# Side-chain swaps in a minibinder against FliJ

The target is the flagellar protein FliJ from *Carnobacterium divergens*.

Target sequence: MSLKIQATCRALQKQLAAKETESRRLRTTHLILEHAFLDAQYFSKKEQYLWEKVLHLCKGTSSEISVYQELEKLEKERHYFQQQLLIGEEELKQIRLNVRFEQQQLEQTYIQLRNENQI

Starting binder sequence: GPRPFDLSKPIYDIIADFEAEQLEVPKGMRDPRLGRAFLRRIVDRFIRFVEREERKARRRAAQ

The two are predicted to dock like this:
């Protein structure tokens, strides 16, 4: 009985440490995603300005339609990348909520077992 | 029809502007390596476009 409770407490402590490590990794990943979002927006604006200059130079030339094709491709790529980042961020948010919930459940169980087996 | 386009003269000026500019990423981030990779991709796309358009122009001139 007491030995079984001690083994349970050690298992819970190991699980709690693992959850804390996982929670830290997930937070770091989430920050990376947020920074990737900002970077994508910033460089999309820079690339848009480049191609607007190219369009101005190409107006009235045989290359004009090719420039419009590049602009359309860039807009589709920007939209796709933004949607993938939003999907990934939402998935990560749900994973982080689940880890927090599991951590709370383990903490409550550990506290209860410690109190029941108080020194 | 539309006149042939020649970007060869401004291409080096445009590339030089992108390569000479410091990476202007917001201060709250960044891996500068990621910012440089984005910028290289932008420049590479533009160079490939110019090369394609120059090939088209040479083919028309050879016909």
């Amino acid at each position: 009985m007491s030995l079984k409770i001690q083994a349970t407490c050690r298992a819970l402590q190991k699980q709690l440490a693992a959850k804390e490590t996982e929670s830290r990794r997930l937070r770091t990943t989430h920050l990376i995603l947020e920074h990737a979002f900002l970077d994508a927006q910033y460089f999309s604006k820079k690339e848009q300005y480049l191609w607007e200059k190219v369009l101005h130079l190409c107006k009235g030339t045989s290359s004009e339609i090719s420039v419009y094709q590049e602009l359309e491709k860039l807009e589709k790529e920007r939209h796709y990348f933004q949607q993938q980042l939003l999907i990934g961020e939402e998935e990560l948010k749900q994973i982080r909520l689940n880890v927090r919930f599991e951590q709370q459940q383990l903490e409550q169980t550990y506290i209860q077992l410690r109190n029941e087996n108080q020194i | 029809g539309p006149r042939p386009f020649d970007l060869s003269k401004p291409i080096y000026d445009i590339i030089a502007d992108f390569e000479a500019e410091q990476l202007e990423v917001p201060k709250g981030m960044r891996d500068p390596r990621l910012g440089r990779a984005f910028l290289r991709r932008i420049v590479d796309r533009f160079i490939r476009f110019v090369e394609r358009e120059e090939r088209k122009a040479r083919r028309r001139a050879a016909q």

All structures and binding outcomes here are computed, and none has been measured.

## D31L, F38L and R60D

Problem: Do D31L, F38L and R60D sacrifice the starting design's predicted binding strength?

Solution: No, it improves greatly. Binder L31 rests against target H35 and A36 and makes a backbone hydrogen bond to target D39, where aspartate had no steady contact. Binder L38 keeps target F43 but leaves A40, and R60D removes a hydrogen bond to target S62. All three swaps carry forward in the best design so far.

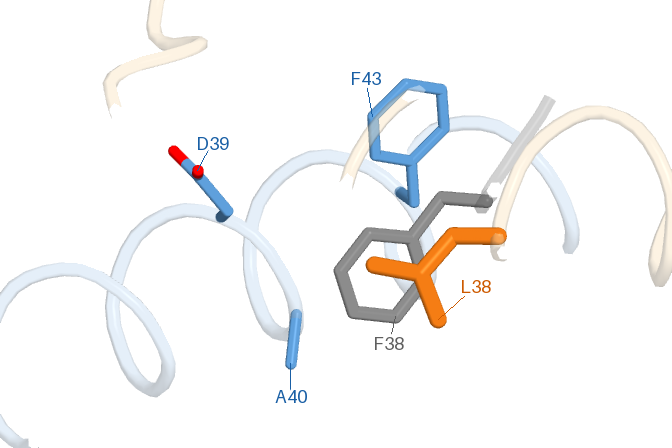
F38L beside target D39, A40 and F43, with the old side chain gray, the new one orange and target residues blue. Here and below, any dashes link polar atoms that lie close in one sampled model; the text goes by what most predictions agree on, which may be fewer bonds.

## Q22F, L34V and R41N

Problem: With Q22F, L34V and R41N swapped in, is the binder predicted to hold on any differently?

Solution: Yes, it loses much of its hold. Q22F trades contacts with target Y42 and F43 for packing on K46. The shorter valine misses target A36, and neutral asparagine cannot keep the salt bridge to target E77. Any of these losses could contribute.

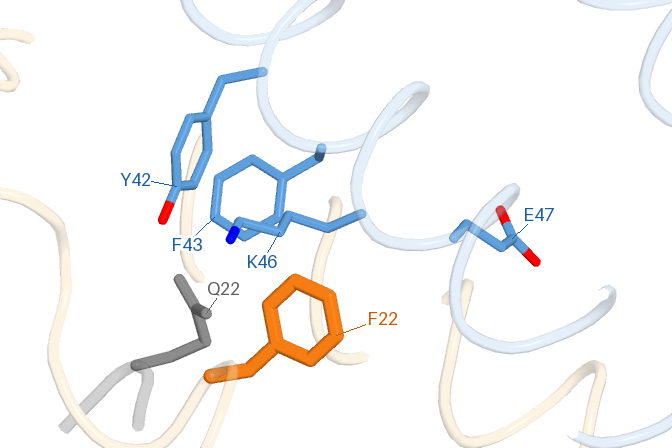
Q22F with target Y42, F43, K46 and E47.

## L31G, L38M and F46A

Problem: Would L31G, L38M and F46A make a stronger or weaker predicted binder?

Solution: Neither; it is comparable to the best design so far, which stays. Glycine gives up target H35, A36 and D39, methionine keeps target F43, and alanine only grazes target L50 and W51. New packing by binder I14 on target L57, and binder R45 on target W51 and L74, may compensate.

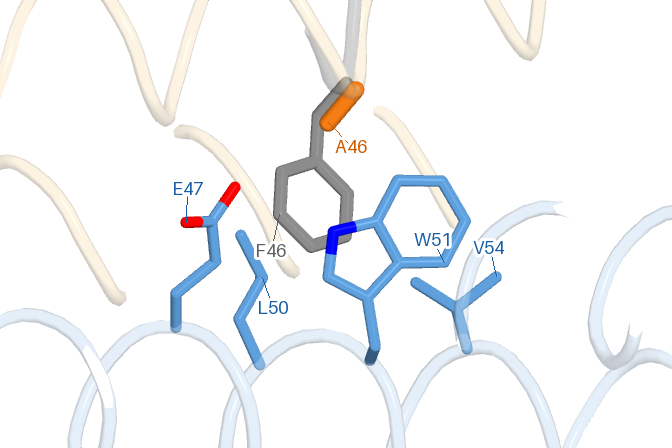
F46A with target E47, L50, W51 and V54.

## L38F

Problem: Up, down or flat: how does L38F affect predicted binding?

Solution: Down. Phenylalanine reaches target A40 and F81 as well as F43, but binder Q22 stops packing on target F43, perhaps through crowding. This lone reversal suggests that leucine contributed to the first variant's gain.

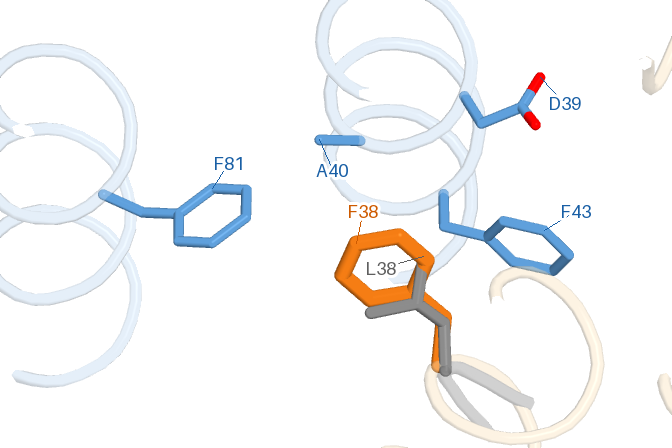
L38F with target D39, A40, F43 and F81.

## E21D, L34R and R52M

Problem: Claim: E21D, L34R and R52M give a better predicted binder than the best design so far. Agree or disagree?

Solution: Disagree; it is predicted to bind worse. Binder R34 gains a salt bridge to target D39, but the shorter aspartate and neutral methionine lose bridges to target K46 and E70, respectively. Binder L31 also lets go of target H35, A36 and D39. The losses apparently outweigh the gain.

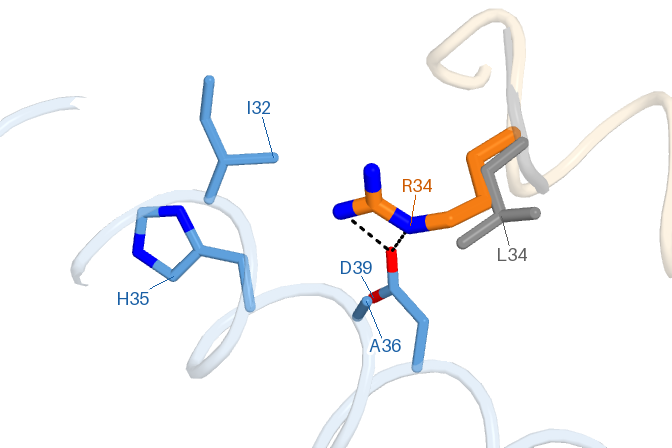
L34R with target I32, H35, A36 and D39.

## F18L, L31P and R41H

Problem: Do F18L, L31P and R41H sacrifice predicted binding strength?

Solution: Yes, severely. The variant cannot be reliably placed on the target, so its contacts are unknown. Previously, binder F18 covered target F43, K46 and L50, and binder R41 paired with target E77. Proline may also distort the loop where binder L31 met target H35, A36 and D39.

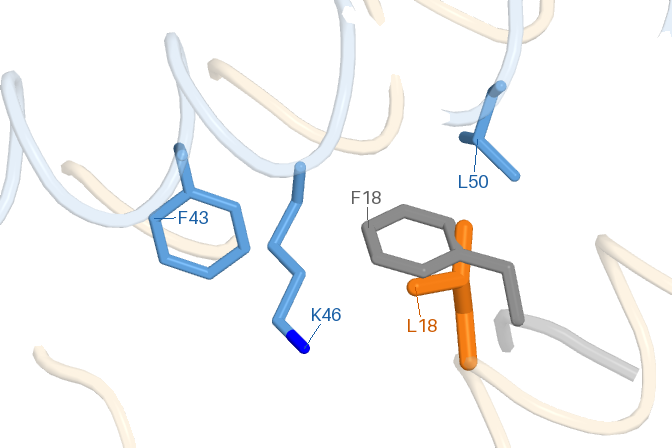
F18L, overlaid on the earlier pose, with target F43, K46 and L50.

## F5L, G28S and R41H

Problem: If we swap in F5L, G28S and R41H, does the modelled hold change?

Solution: Yes, it loosens. Leucine settles against target S63, and G28S removes only a marginal contact with target D39. Histidine, shorter than arginine and mostly uncharged, scarcely reaches target E77, making the lost salt bridge a plausible cause.

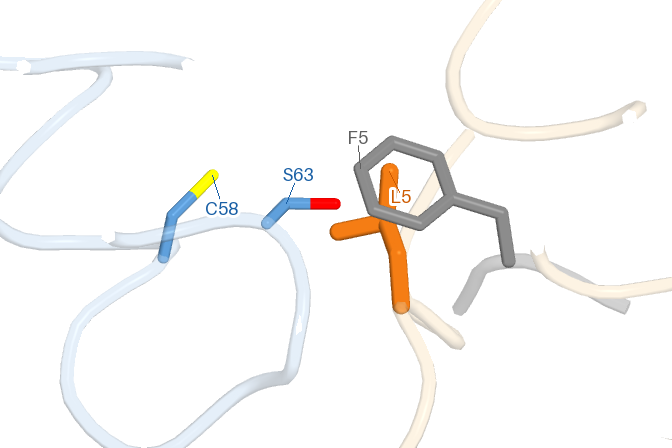
F5L with target C58 and S63, the old binder overlaid on the new pose.

## F18E, R45K and F46R

Problem: With F18E, R45K and F46R, would you expect a stronger or weaker binder?

Solution: Much weaker in the prediction, with no dependable bound arrangement. Charges replace both rings that lay against target L50, probably a poor match for that hydrophobic patch. Lysine may also fail to span target E47 and E77 as binder R45 did.

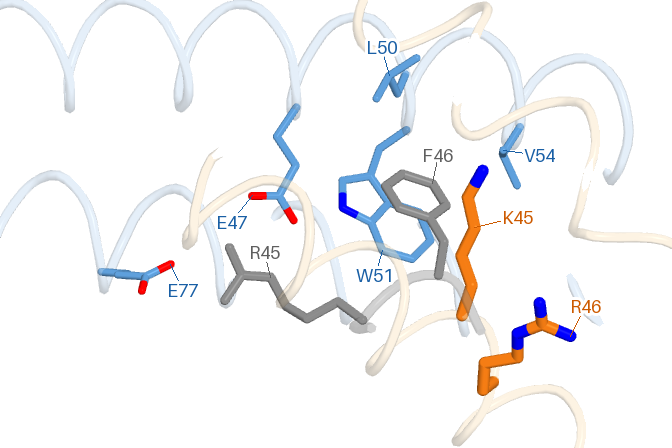
F46R and R45K, overlaid on the earlier pose, with target E47, L50, W51, V54 and E77.

## R30H, R45Y and F49S

Problem: Do R30H, R45Y and F49S send predicted binding up or down, or leave it flat?

Solution: Sharply down, and the binder's placement becomes uncertain. Tyrosine lacks the charge that paired with target E47 and E77, and serine lacks the ring that covered target W51, S66, V67 and E70. Binder R30's contacts around target H35 and D39 may suffer too.

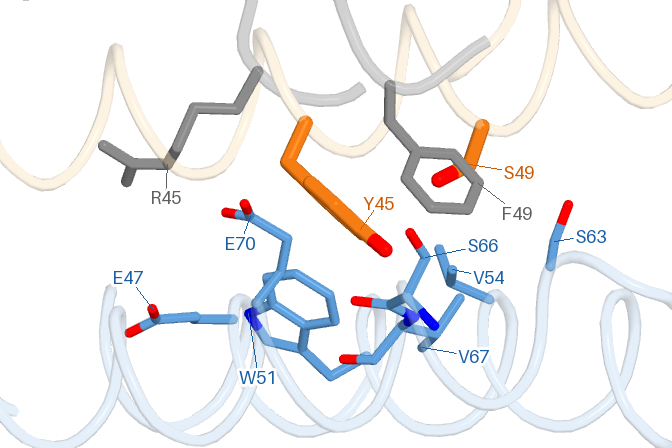
F49S and R45Y with target E47, W51, S66, V67 and E70.

## P10V, I11Y and M29Y

Problem: Claim: P10V, I11Y and M29Y improve predicted binding. Agree or disagree?

Solution: Disagree; it worsens. Valine gains packing on target L57 and C58, but I11Y loses target V54 and M29Y loses target F43. The binder shifts, and its F18 leaves target F43 and K46. The tyrosines may be too bulky here.

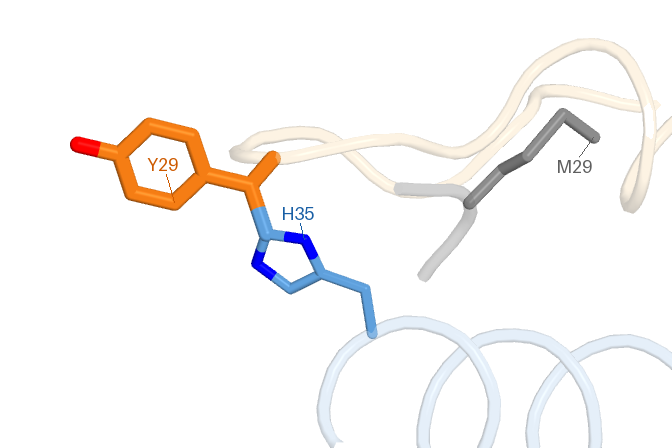
M29Y with target H35, the old binder overlaid on the new pose.

## P10E, I14W and R30N

Problem: Is predicted strength sacrificed by P10E, I14W and R30N?

Solution: Yes, a great deal. Glutamate meets target L57 and tryptophan adds target Y49, but asparagine drops arginine's contacts with target H35, L38 and D39. Binder L31 loses target H35 and A36, and binder F18 loses target L50. The added packing apparently cannot make up for this.

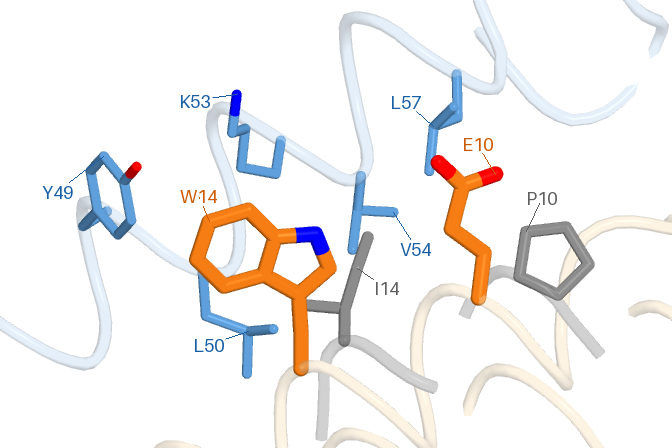
I14W and P10E with target Y49, L50, K53, V54 and L57.

## L7R, L31F and R45L

Problem: Does the predicted grip differ once L7R, L31F and R45L are swapped in?

Solution: Yes, it is far weaker, and no trustworthy pose emerges. Leucine cannot replace binder R45's salt bridges to target E47 and E77. The other swaps may disturb the packing of binder L7 on target C58 and binder L31 on target H35 and A36.

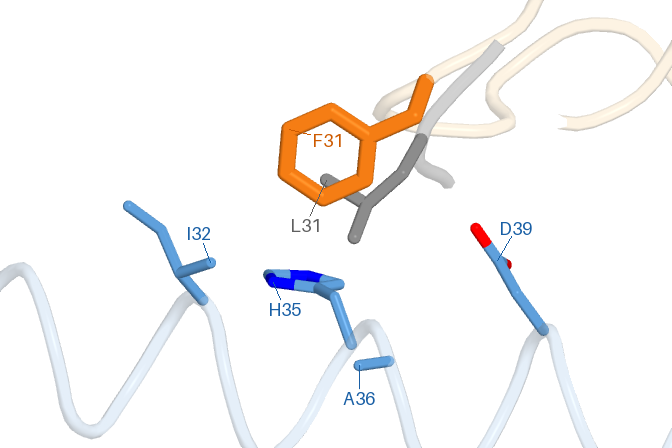
L31F with target I32, H35, A36 and D39.

## L7V, I14L and L38F

Problem: Would you call the L7V, I14L and L38F variant a stronger or weaker predicted binder?

Solution: Stronger, and it becomes the best design so far. L7V exchanges target C58 for L57, I14L adds target L50 alongside K53, and binder F38 covers target D39, A40, F43 and F81. Binder P2 and R3 gain contacts with the target's K59–S62 loop, although binder L31 disengages. Since L38F alone was unfavorable, its companions probably outweigh its cost or change its fit.

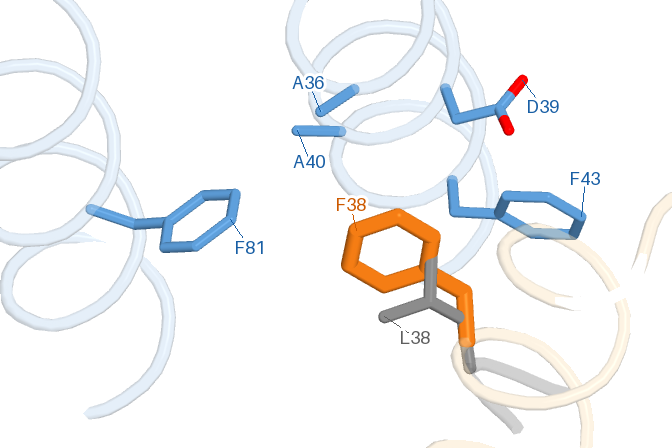
L38F with target A36, D39, A40, F43 and F81.

## P10Y, L39F and E53Y

Problem: Up, down or flat: where do P10Y, L39F and E53Y take predicted binding?

Solution: Far down. E53Y forfeits hydrogen bonds to target S63 and S66. Binder Y10 adds target K53, while binder F39, like leucine, only brushes target F43. The pose moves, and binder P2 and R3 lose target loop contacts, suggesting poorer anchoring at this end.

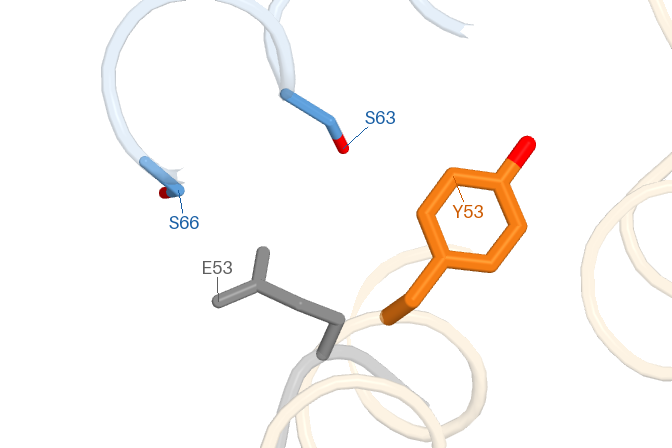
E53Y with target S63 and S66.

## F5K

Problem: Claim: F5K is predicted to outperform the best design so far. Agree or disagree?

Solution: Disagree; predicted binding is worse. Phenylalanine lay against target C58 and S63, whereas lysine finds no lasting partner. Binder P2 and R3 also lose target loop contacts, so a hydrophobic residue here probably steadies the binder's N-terminus.

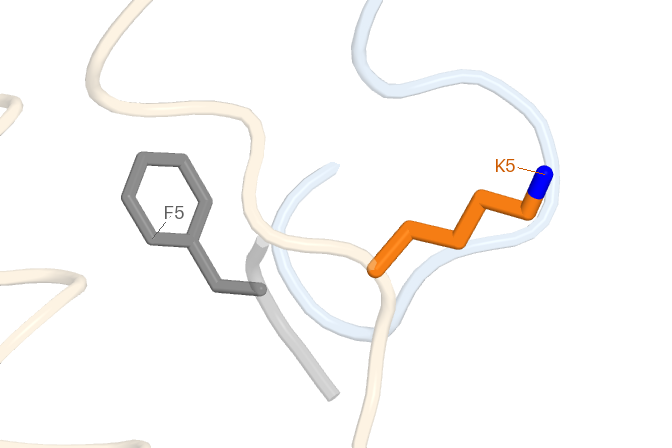
F5K, with the old binder overlaid on the new pose.

## P26I

Problem: Does P26I sacrifice predicted binding strength?

Solution: No, it improves, and the swap is kept. Isoleucine packs against target F43, where proline had no steady contact. Binder V25 gains target Y42 and binder M29 gains target Y42 and F43, although binder F18 and Q22 leave target F43. Removing proline may also help the binder's first helix.

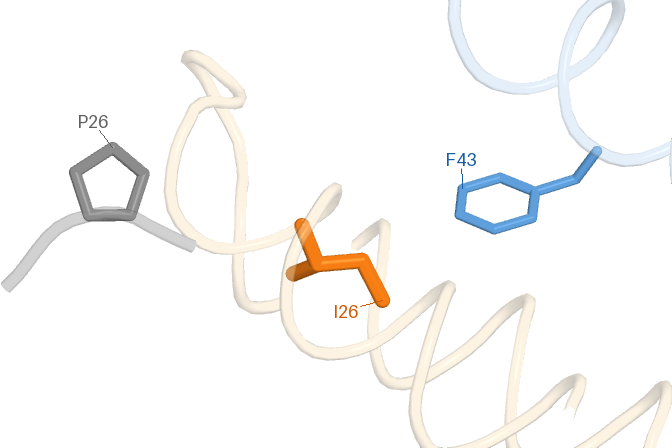
P26I with target F43, the old binder overlaid on the new pose.

## What this target wants from a binder

The best design overall carries L7V, I14L, P26I, D31L and R60D. It has a confidently modelled interface and is predicted to bind far better than the start.

Final sequence: GPRPFDVSKPIYDLIADFEAEQLEVIKGMRLPRLGRAFLRRIVDRFIRFVEREERKARRDAAQ

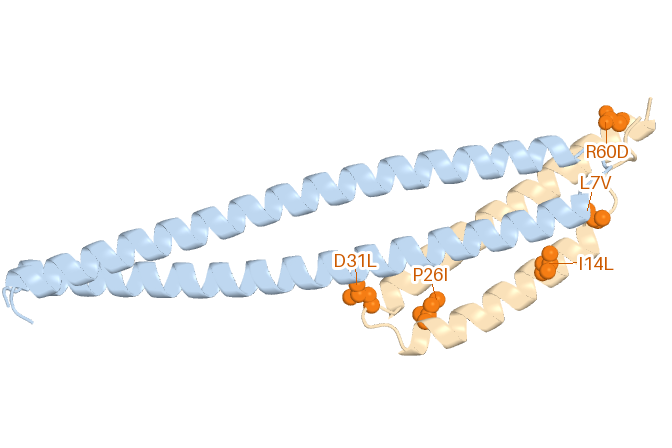
The final complex, with the target pale blue, the binder pale orange and side chains that differ from the start as orange spheres.

The predictions favor hydrophobic side chains along the target's helical face. Binder L31 and L34 cover target A36; binder I26, M29 and F38 surround target F43; binder V7, I11, L14 and F18 follow target K46 to L57; and binder F46 and F49 meet target W51.

Beside this strip, they favor complementary charges: binder R41 and R45 facing target E77, with R45 also reaching target E47, and binder R52 facing target E70. Near the target's loop, they favor hydrophobic packing from binder F5 and hydrogen bonds from binder E53 to target S63 and S66.

They argue against charges at binder positions 5, 18 and 46, and against replacing binder R41 or R45, though of these only position 5 was tested alone. Extra bulk is no guarantee of better predicted binding: a variant with alanine at binder position 46 holds level, while L38F touches more of the target yet fares worse by itself.